# Substitutions in an antibody Fv against a glutamate synthase domain protein

The target is the glutamate synthase central-N domain-containing protein from Rhabditida.

Target sequence: MMLSYLQVLKRTTYKGWRTKVIDIVYPTQHDSKGLVPALDRICSEACAAALDGYQVIVLSDRRVCRQLVAISPLLALGAVHQCLLKQQLRMKVAFSMIIYG

Starting Fv, numbered sequentially along each chain: VH: DVQLQESGPSLVKPSQTLSLTCSVTGDSIASNMWSWIRKFPGNRLEYMGYVLSKRYKEYNPSLKSRISITRDTSKNQYYLDLNSVTTEDTATYYCANRKGLYWGQGTLVTVSA VL: DIVLTQSPATLSVTPGNSVSLSCRASQSDEDDLHWYQQKSHESPRLLIKYADELMSGIPSRFSGSGSGTDFTLSINSVETEDFGMYFCQQRDIHPTTFGGGTKLEIK

Co-folded model of the target and the binder:
């Protein structure tokens, strides 16, 4: 899992580099109806991060619990990648993942 | 220089929809993310949401069932619609870019019978 | 939601003295924390982005510090034009939230 990687990345002093963590979870009570809105939220947050000048986007499921279900990491990554391409923002950021499972 | 100007009614009746326009000059709205923020009596600020495009937008969950933020790139304007208002929606409404660099002057909207 | 608690609510100061304004986040170890000034009858003005980056055109007597959950806006040698409201804002976790504000007023 990438939690220690995120902690190292944040502690490593890359001057001017900023990391945005985006949680890839949504409320369990939303069930299957929560997936598309959650993907849209994640994409909106990724676009906002790129425009805000973040250099690294971390997609994280570390907050998964009984009340929060995780989106498939592959699906979330693919959605964000395509969203950033469509908005012409993809080259502004690098991706990393934190997957607890 | 980028300038933002709010326009719309200053008085809205309860249960109606509050509709505001932000006119942007000095830049294209297609190149930024645009927000609505309101300040209640007592100086409490609330972030209402932002719009990037028809698909990519986020709203404060406390407003999600009532709020819509849209844009019209041909007019270089973006809009706030807040449905089913009550007196608790009385506030000064600001348009701003998401980064907070550019703000309109604010417009007071009073919700009263 | 992330709750930002600003203290004190009101701070009375004589011009020339230095002050510090506190903003404490209910959670977060990201420095996506920003400071705004709002004078009477004006729109908010961004002073500091990302906890410690002073915006262009803002006097150097303003500075920001802190990380994680505890953040501070410092004003060295307060001037008369500095009186007004100060708000912190976080954009780390949706929804974006503001603190309750600190009123800086003349003593």
């Amino acid at each position: 899992m990438m939690l220690s990687y995120l902690q190292v990345l944040k502690r490593t002093t890359y001057k001017g580099w900023r990391t945005k963590v985006i949680d890839i979870v949504y409320p369990t009570q939303h069930d299957s109806k929560g997936l598309v809105p959650a993907l849209d939220r994640i994409c909106s947050e990724a676009c906002a991060a790129a425009l805000d000048g973040y250099q690294v986007i971390v997609l994280s499921d570390r907050r998964v619990c009984r009340q929060l279900v995780a989106i498939s990491p592959l699906l979330a990554l693919g959605a964000v990648h395509q969203c950033l391409l469509k908005q012409q923002l993809r080259m502004k950021v690098a991706f990393s993942m934190i997957i607890y499972g | 220089d980028v300038q933002l100007q709010e326009s719309g009614p200053s008085l809205v009746k309860p249960s109606q929809t509050l509709s505001l326009t932000c006119s942007v000059t000095g830049d294209s709205i297609a190149s930024n993310m645009w927000s609505w923020i309101r300040k209640f009596p007592g100086n409490r600020l609330e972030y209402m949401g932002y719009v990037l495009s028809k698909r990519y937008k986020e709203y404060n969950p406390s407003l999600k069932s009532r709020i819509s933020i849209t844009r019209d790139t041909s007019k270089n304007q973006y809009y706030l619609d807040l449905n089913s208002v009550t007196t608790e929606d009385t506030a000064t409404y600001y348009c701003a870019n998401r980064k907070g660099l550019y703000w309109g002057q604010g417009t007071l909207v009073t919700v009263s019978a | 939601d992330i709750v930002l608690t600003q203290s004190p609510a009101t701070l009375s100061v004589t011009p020339g003295n230095s002050v510090s304004l506190s903003c404490r986040a209910s959670q977060s170890d990201e420095d996506d924390l920003h400071w705004y000034q709002q004078k009477s009858h004006e729109s908010p003005r961004l002073l500091i982005k990302y906890a410690d980056e002073l915006m262009s055109g803002i006097p150097s007597r303003f500075s920001g510090s802190g990380s994680g959950t505890d953040f501070t806006l410092s004003i060295n040698s307060v001037e008369t034009e500095d009186f007004g409201m100060y708000f912190c804002q976080q954009r780390d976790i949706h929804p974006t939230t503001f603190g309750g504000g600190t009123k800086l007023e003349i003593k």

All structures and effects described here come from computation, not from experiment.

## VH contacts around target Ala48

Step 1 makes the substitution VH L52I in CDR-H2, where the leucine rests against target Cys47 and Gln87. The variant ranks higher and becomes the working design. VH Ile52 keeps target Cys47 and trades Gln87 for Ala48, which VH Tyr50 now also touches. Branching closer to the backbone probably suits this helical surface.

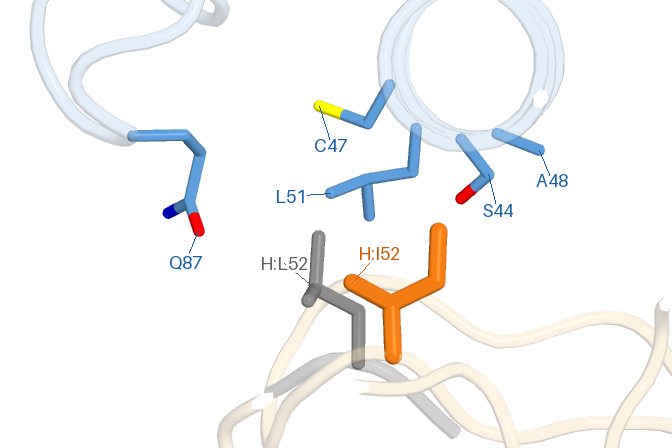
VH L52I, with the old side chain gray, the new one orange, and target residues including Cys47, Ala48 and Gln87 blue. Here and below, any dashes link polar atoms that lie close in one sampled model; some don't hold up in repeat predictions, and the text doesn't count them.

Step 2 tests VH M33W in CDR-H1, replacing a methionine that lies against target Ala48 and Leu51. The result is a far poorer predicted binder, and methionine stays. The complex cannot be modelled reliably, so it is only an inference that the indole is too bulky here.

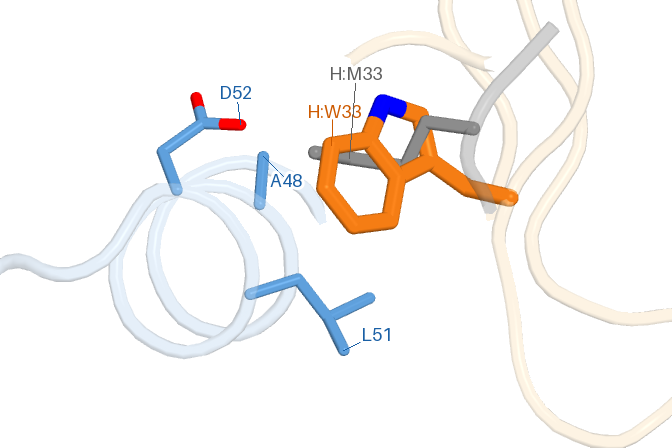
VH M33W beside target Ala48, Leu51 and Asp52.

## VL contacts with target Arg18 and Lys10

Step 3 introduces VL Y50F in CDR-L2, whose tyrosine contacts target Arg18 and Tyr54. The ranking is essentially unchanged, and tyrosine is retained. Phenylalanine touches the same two residues, which suggests that the hydroxyl contributes little.

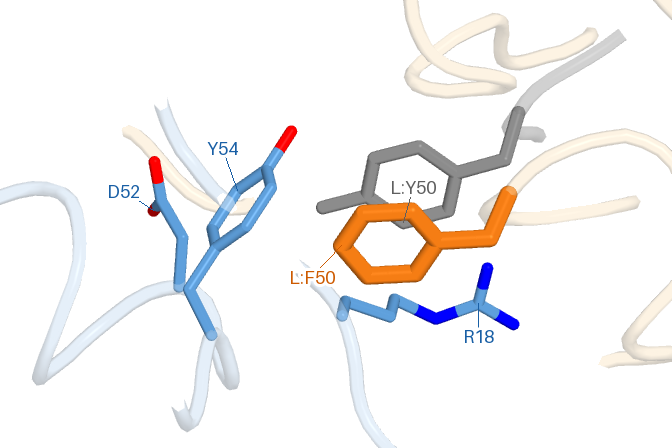
VL Y50F with target Arg18, Asp52 and Tyr54.

In step 4, VL Y50H replaces the same ring against target Arg18 and Tyr54. The modelled interaction gets weaker, and the substitution is dropped. Histidine keeps both partners and even adds a hydrogen bond to target Tyr54, so the contacts do not explain the loss.

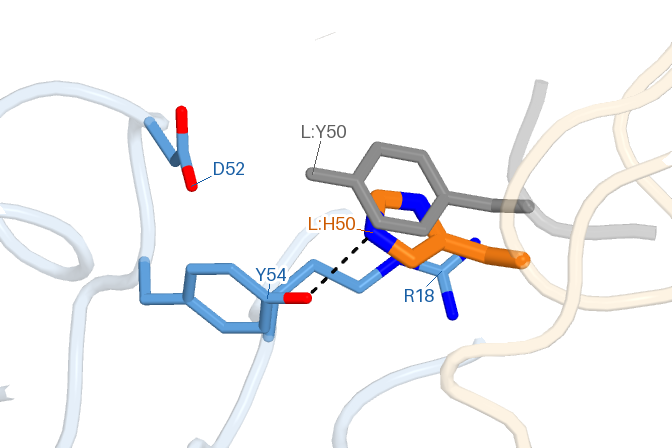
VL Y50H with target Arg18, Asp52 and Tyr54.

Step 5, VL E30D, shortens a CDR-L1 side chain that forms a salt bridge with target Lys10. Predicted binding stays about level, and the working design is unaltered. Aspartate preserves the bridge and lies against the lysine, while VL Tyr50 loses its packing with target Tyr54. Either acid appears able to supply the charge.

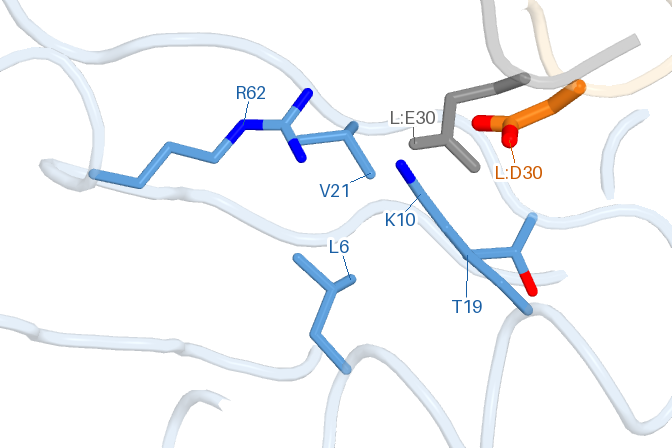
VL E30D near target Lys10, Val21 and Arg62.

## CDR-H1 and the VL loops

Step 6 combines VH M33A, VL E30D and VL M55L. VH Met33 touches target Ala48 and Leu51, VL Glu30 pairs with target Lys10, and VL Met55 in CDR-L2 has no consistent partner. The combination is predicted to strengthen binding, and all three are carried forward.

VH Ala33 only grazes target Leu51, which VH Ile52 now reaches, and VL Asp30 keeps the salt bridge. VH Tyr50 gains a hydrogen bond to the backbone of target Ser44, while VH Lys99 loses one to that of Leu51. Alanine may give CDR-H2 room to settle, but its effect cannot be separated from the others; only VL E30D has been tested alone, and it is neutral.

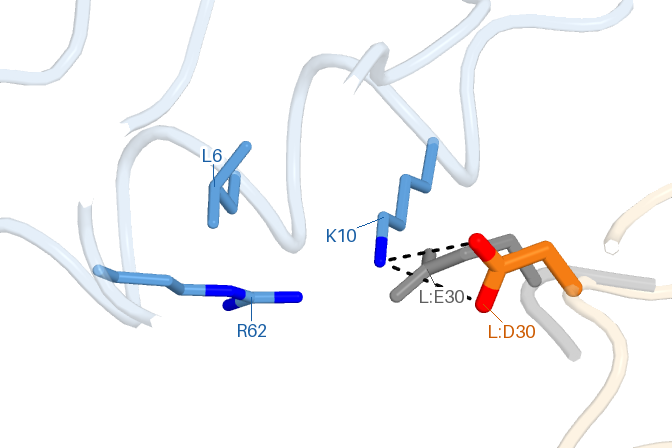
VL E30D, one of the three substitutions, with target Leu6, Lys10 and Arg62.

Step 7 applies VH S31H, VH R55L and VL D92R. Beforehand, VH Ser31 brushes target Leu51, VH Arg55 forms a salt bridge with target Asp40, and VL Asp92 in CDR-L3 holds target Lys20 by a salt bridge and a backbone hydrogen bond. The variant ranks about the same and is set aside. VH His31 remains peripheral and VH Leu55 gives up the bridge, whereas VL Arg92 engages target Val21 and pairs with Asp23. Gains and losses may cancel.

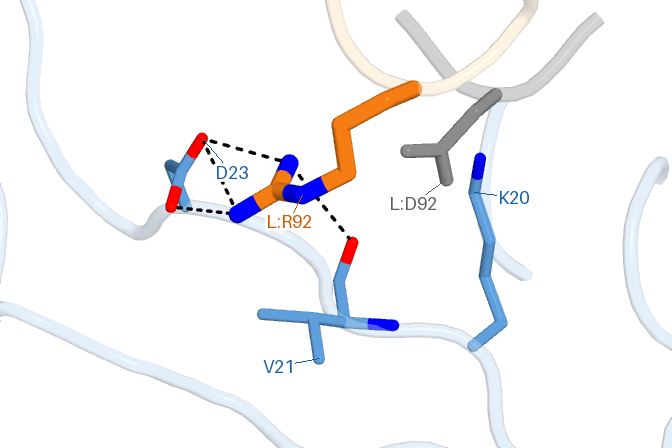
VL D92R with target Lys20, Val21 and Asp23.

## The CDR3 loops near target Asp52

Step 8 makes VL R91Q in CDR-L3, removing a salt bridge to target Asp52. The modelled interaction gets stronger, and glutamine joins the working design. VL Gln91 makes a backbone hydrogen bond to target Lys20, and VH Arg98 settles against target Asp52. VL Asp30 and Asp31 gain salt bridges to target Arg62 and Arg11, respectively, although VL Asp32 and Asp92 each lose a hydrogen bond. A neutral residue plausibly eases the crowding of positive charge near VH Arg98 and target Lys20.

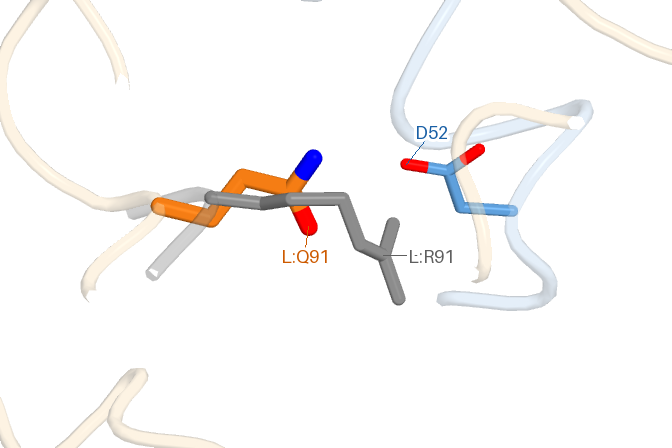
VL R91Q beside target Asp52.

Step 9 tests VL H94S at a CDR-L3 position with no lasting contact to the target. Predicted binding hardly moves, so histidine stays. Serine merely skims target Glu45, consistent with a position at the rim of the interface.

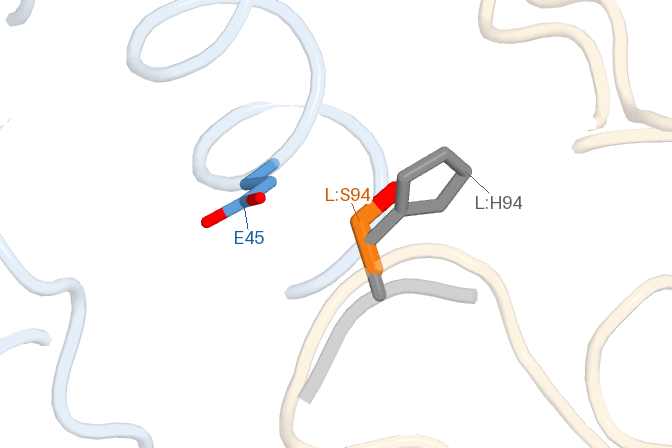
VL H94S near target Glu45.

Step 10 introduces VH K99H in CDR-H3, where lysine lies against target Asp52. This variant ranks lower and is discarded. Histidine scarcely reaches the aspartate, VH Arg98 loses its packing there too, and VL Asp92 loses a salt bridge to target Lys10. The length and charge of lysine probably suit this acidic site.

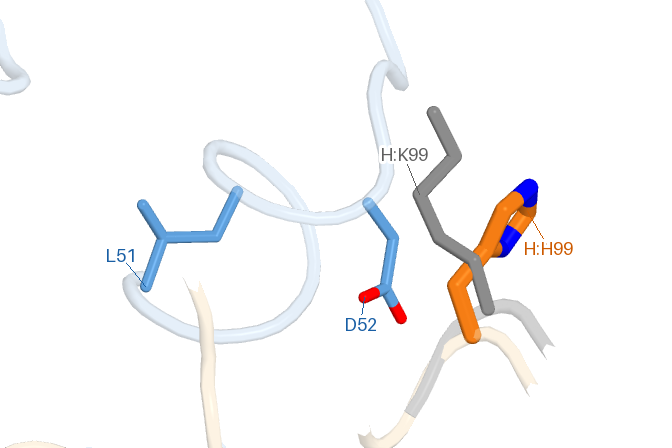
VH K99H with target Leu51 and Asp52.

## The CDR2 loops and CDR-L1

Step 11 repeats VL Y50H, now with the tyrosine hydrogen-bonded to target Tyr54 as well as touching it and Arg18. This time the ranking is about even, and tyrosine again remains. Histidine keeps the packing but not the hydrogen bond, while VL Asp32 gains one to target Tyr54. That compensation may account for the difference from step 4, suggesting that the cost of a substitution depends on its surroundings.

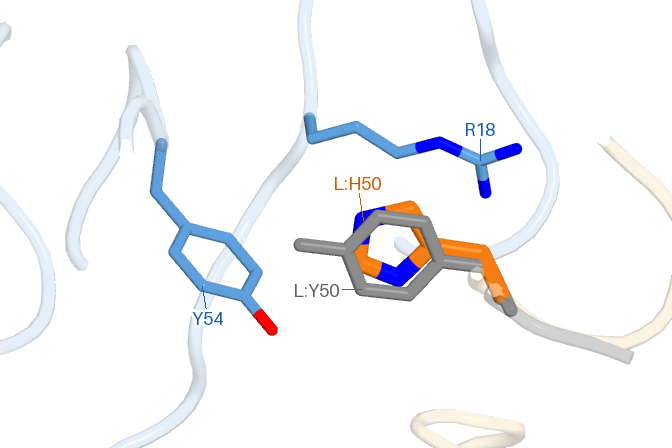
VL Y50H beside target Arg18 and Tyr54.

Step 12 brings together VH Y50T, VH Y56A and VL D30N. VH Tyr50 bonds to the backbone of target Ser44 and touches Ala48; VH Tyr56 covers target Cys43, Ser44, Cys83 and Gln87; VL Asp30 contacts target Lys10 and pairs with Arg62. The set is predicted to weaken binding greatly and is rejected. No dependable structure emerges. Removing two aromatic rings is a plausible cause, but no single substitution can be blamed.

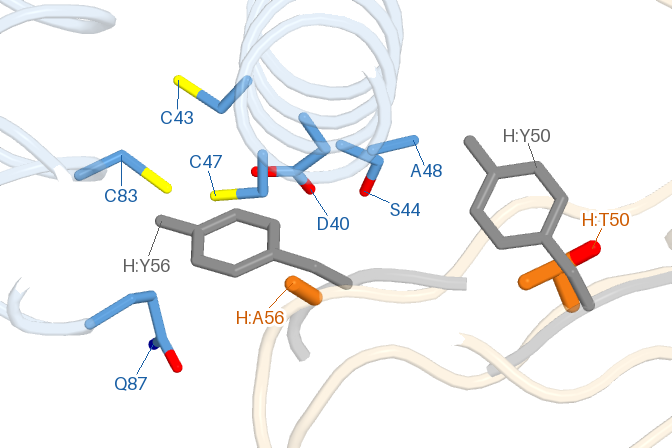
VH Y56A and Y50T with target Cys43, Ser44, Ala48, Cys83 and Gln87.

Step 13, VH S53D, alters a CDR-H2 serine in marginal contact with target Gln87. The variant is a comparable predicted binder and is not adopted. Aspartate forms a hydrogen bond to that glutamine, perhaps only repaying the cost of shedding water.

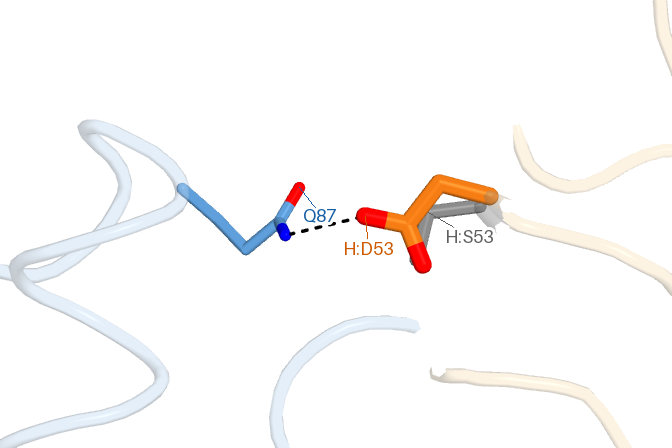
VH S53D beside target Gln87.

Step 14 isolates VL D30N, neutralizing the aspartate that touches target Lys10 and pairs with Arg62. The result is a poorer predicted binder, so aspartate is kept. Asparagine rests on target Val21 instead, and VL Asp31 and Asp32 lose their salt bridges to target Arg11 and Lys10. Since glutamate and aspartate perform alike here, negative charge seems to be what holds the loop against this basic patch.

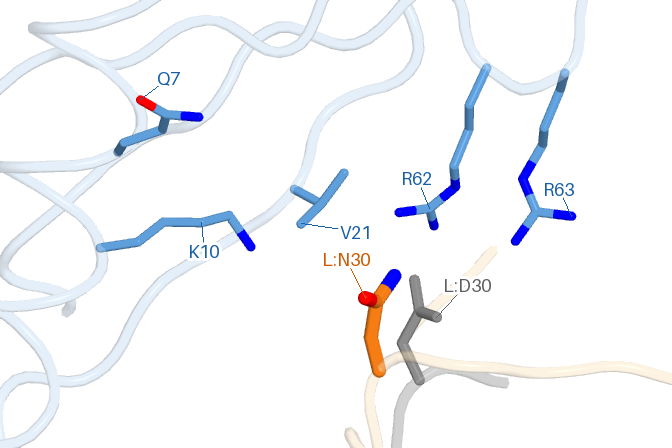
VL D30N with target Lys10, Val21 and Arg62.

## The target helix from Ser44 to Asp52

Step 15 combines VH K57H, VH R98H and VL H94S. VH Lys57 in CDR-H2 bonds through its backbone to target Ser44, VH Arg98 in CDR-H3 touches target Ala48 and forms a salt bridge with Asp52, and VL His94 lacks a stable partner. The variant ranks higher and becomes the working design.

VH His57 keeps the backbone bond, VH His98 touches and hydrogen-bonds to target Asp52, and VL Ser94 grazes target Glu45. VH Ile52 also gains contact with target Ser44. Less positive charge near target Lys20 may help, but neither VH substitution is tested alone, and VL H94S by itself is neutral.

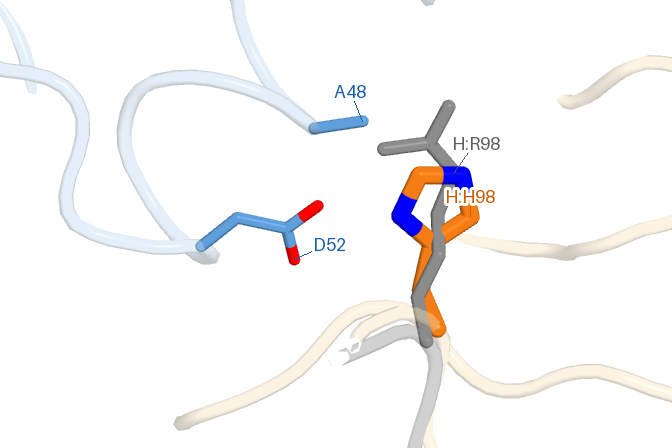
VH R98H with target Ala48 and Asp52.

## The interface as a whole

The design from step 15 is the best overall and ranks far above the start. It carries VH M33A, L52I, K57H and R98H, together with VL E30D, M55L and R91Q.

Final Fv: VH: DVQLQESGPSLVKPSQTLSLTCSVTGDSIASNAWSWIRKFPGNRLEYMGYVISKRYHEYNPSLKSRISITRDTSKNQYYLDLNSVTTEDTATYYCANHKGLYWGQGTLVTVSA VL: DIVLTQSPATLSVTPGNSVSLSCRASQSDDDDLHWYQQKSHESPRLLIKYADELLSGIPSRFSGSGSGTDFTLSINSVETEDFGMYFCQQQDISPTTFGGGTKLEIK

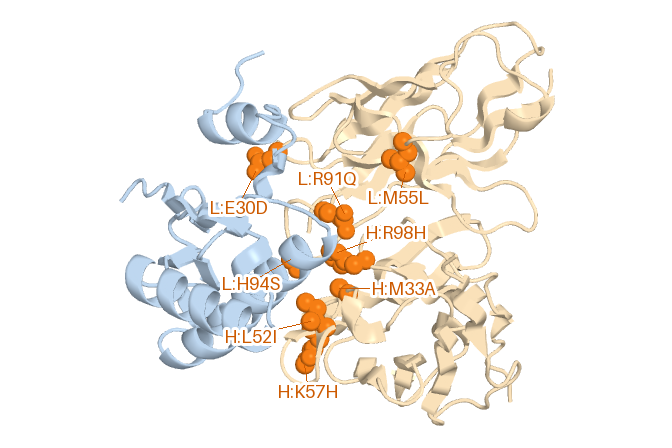
The final complex, with the target pale blue, the binder pale orange and side chains that differ from the start as orange spheres.

On the VH side, the predictions favor close packing along the target helix bearing Ser44, Cys47, Ala48 and Leu51. This comes from isoleucine at VH 52 and tyrosines at VH 50 and 56, with alanine sufficient at VH 33. Around target Asp52, they favor lysine at VH 99 and neutral glutamine at VL 91, and accommodate a hydrogen-bonding histidine at VH 98.

On the VL side, they favor an acid at VL 30, which works alongside VL Asp32 and Asp92 to meet target Lys10, Lys20, Arg62 and Arg63. Tyrosine or phenylalanine at VL 50 suits target Arg18 and Tyr54, whereas histidine is less dependable.

The predictions argue against tryptophan at VH 33, histidine at VH 99, loss of the charge at VL 30 and, probably, trimming both CDR-H2 tyrosines. An added hydrogen bond or salt bridge does not by itself make a better predicted binder.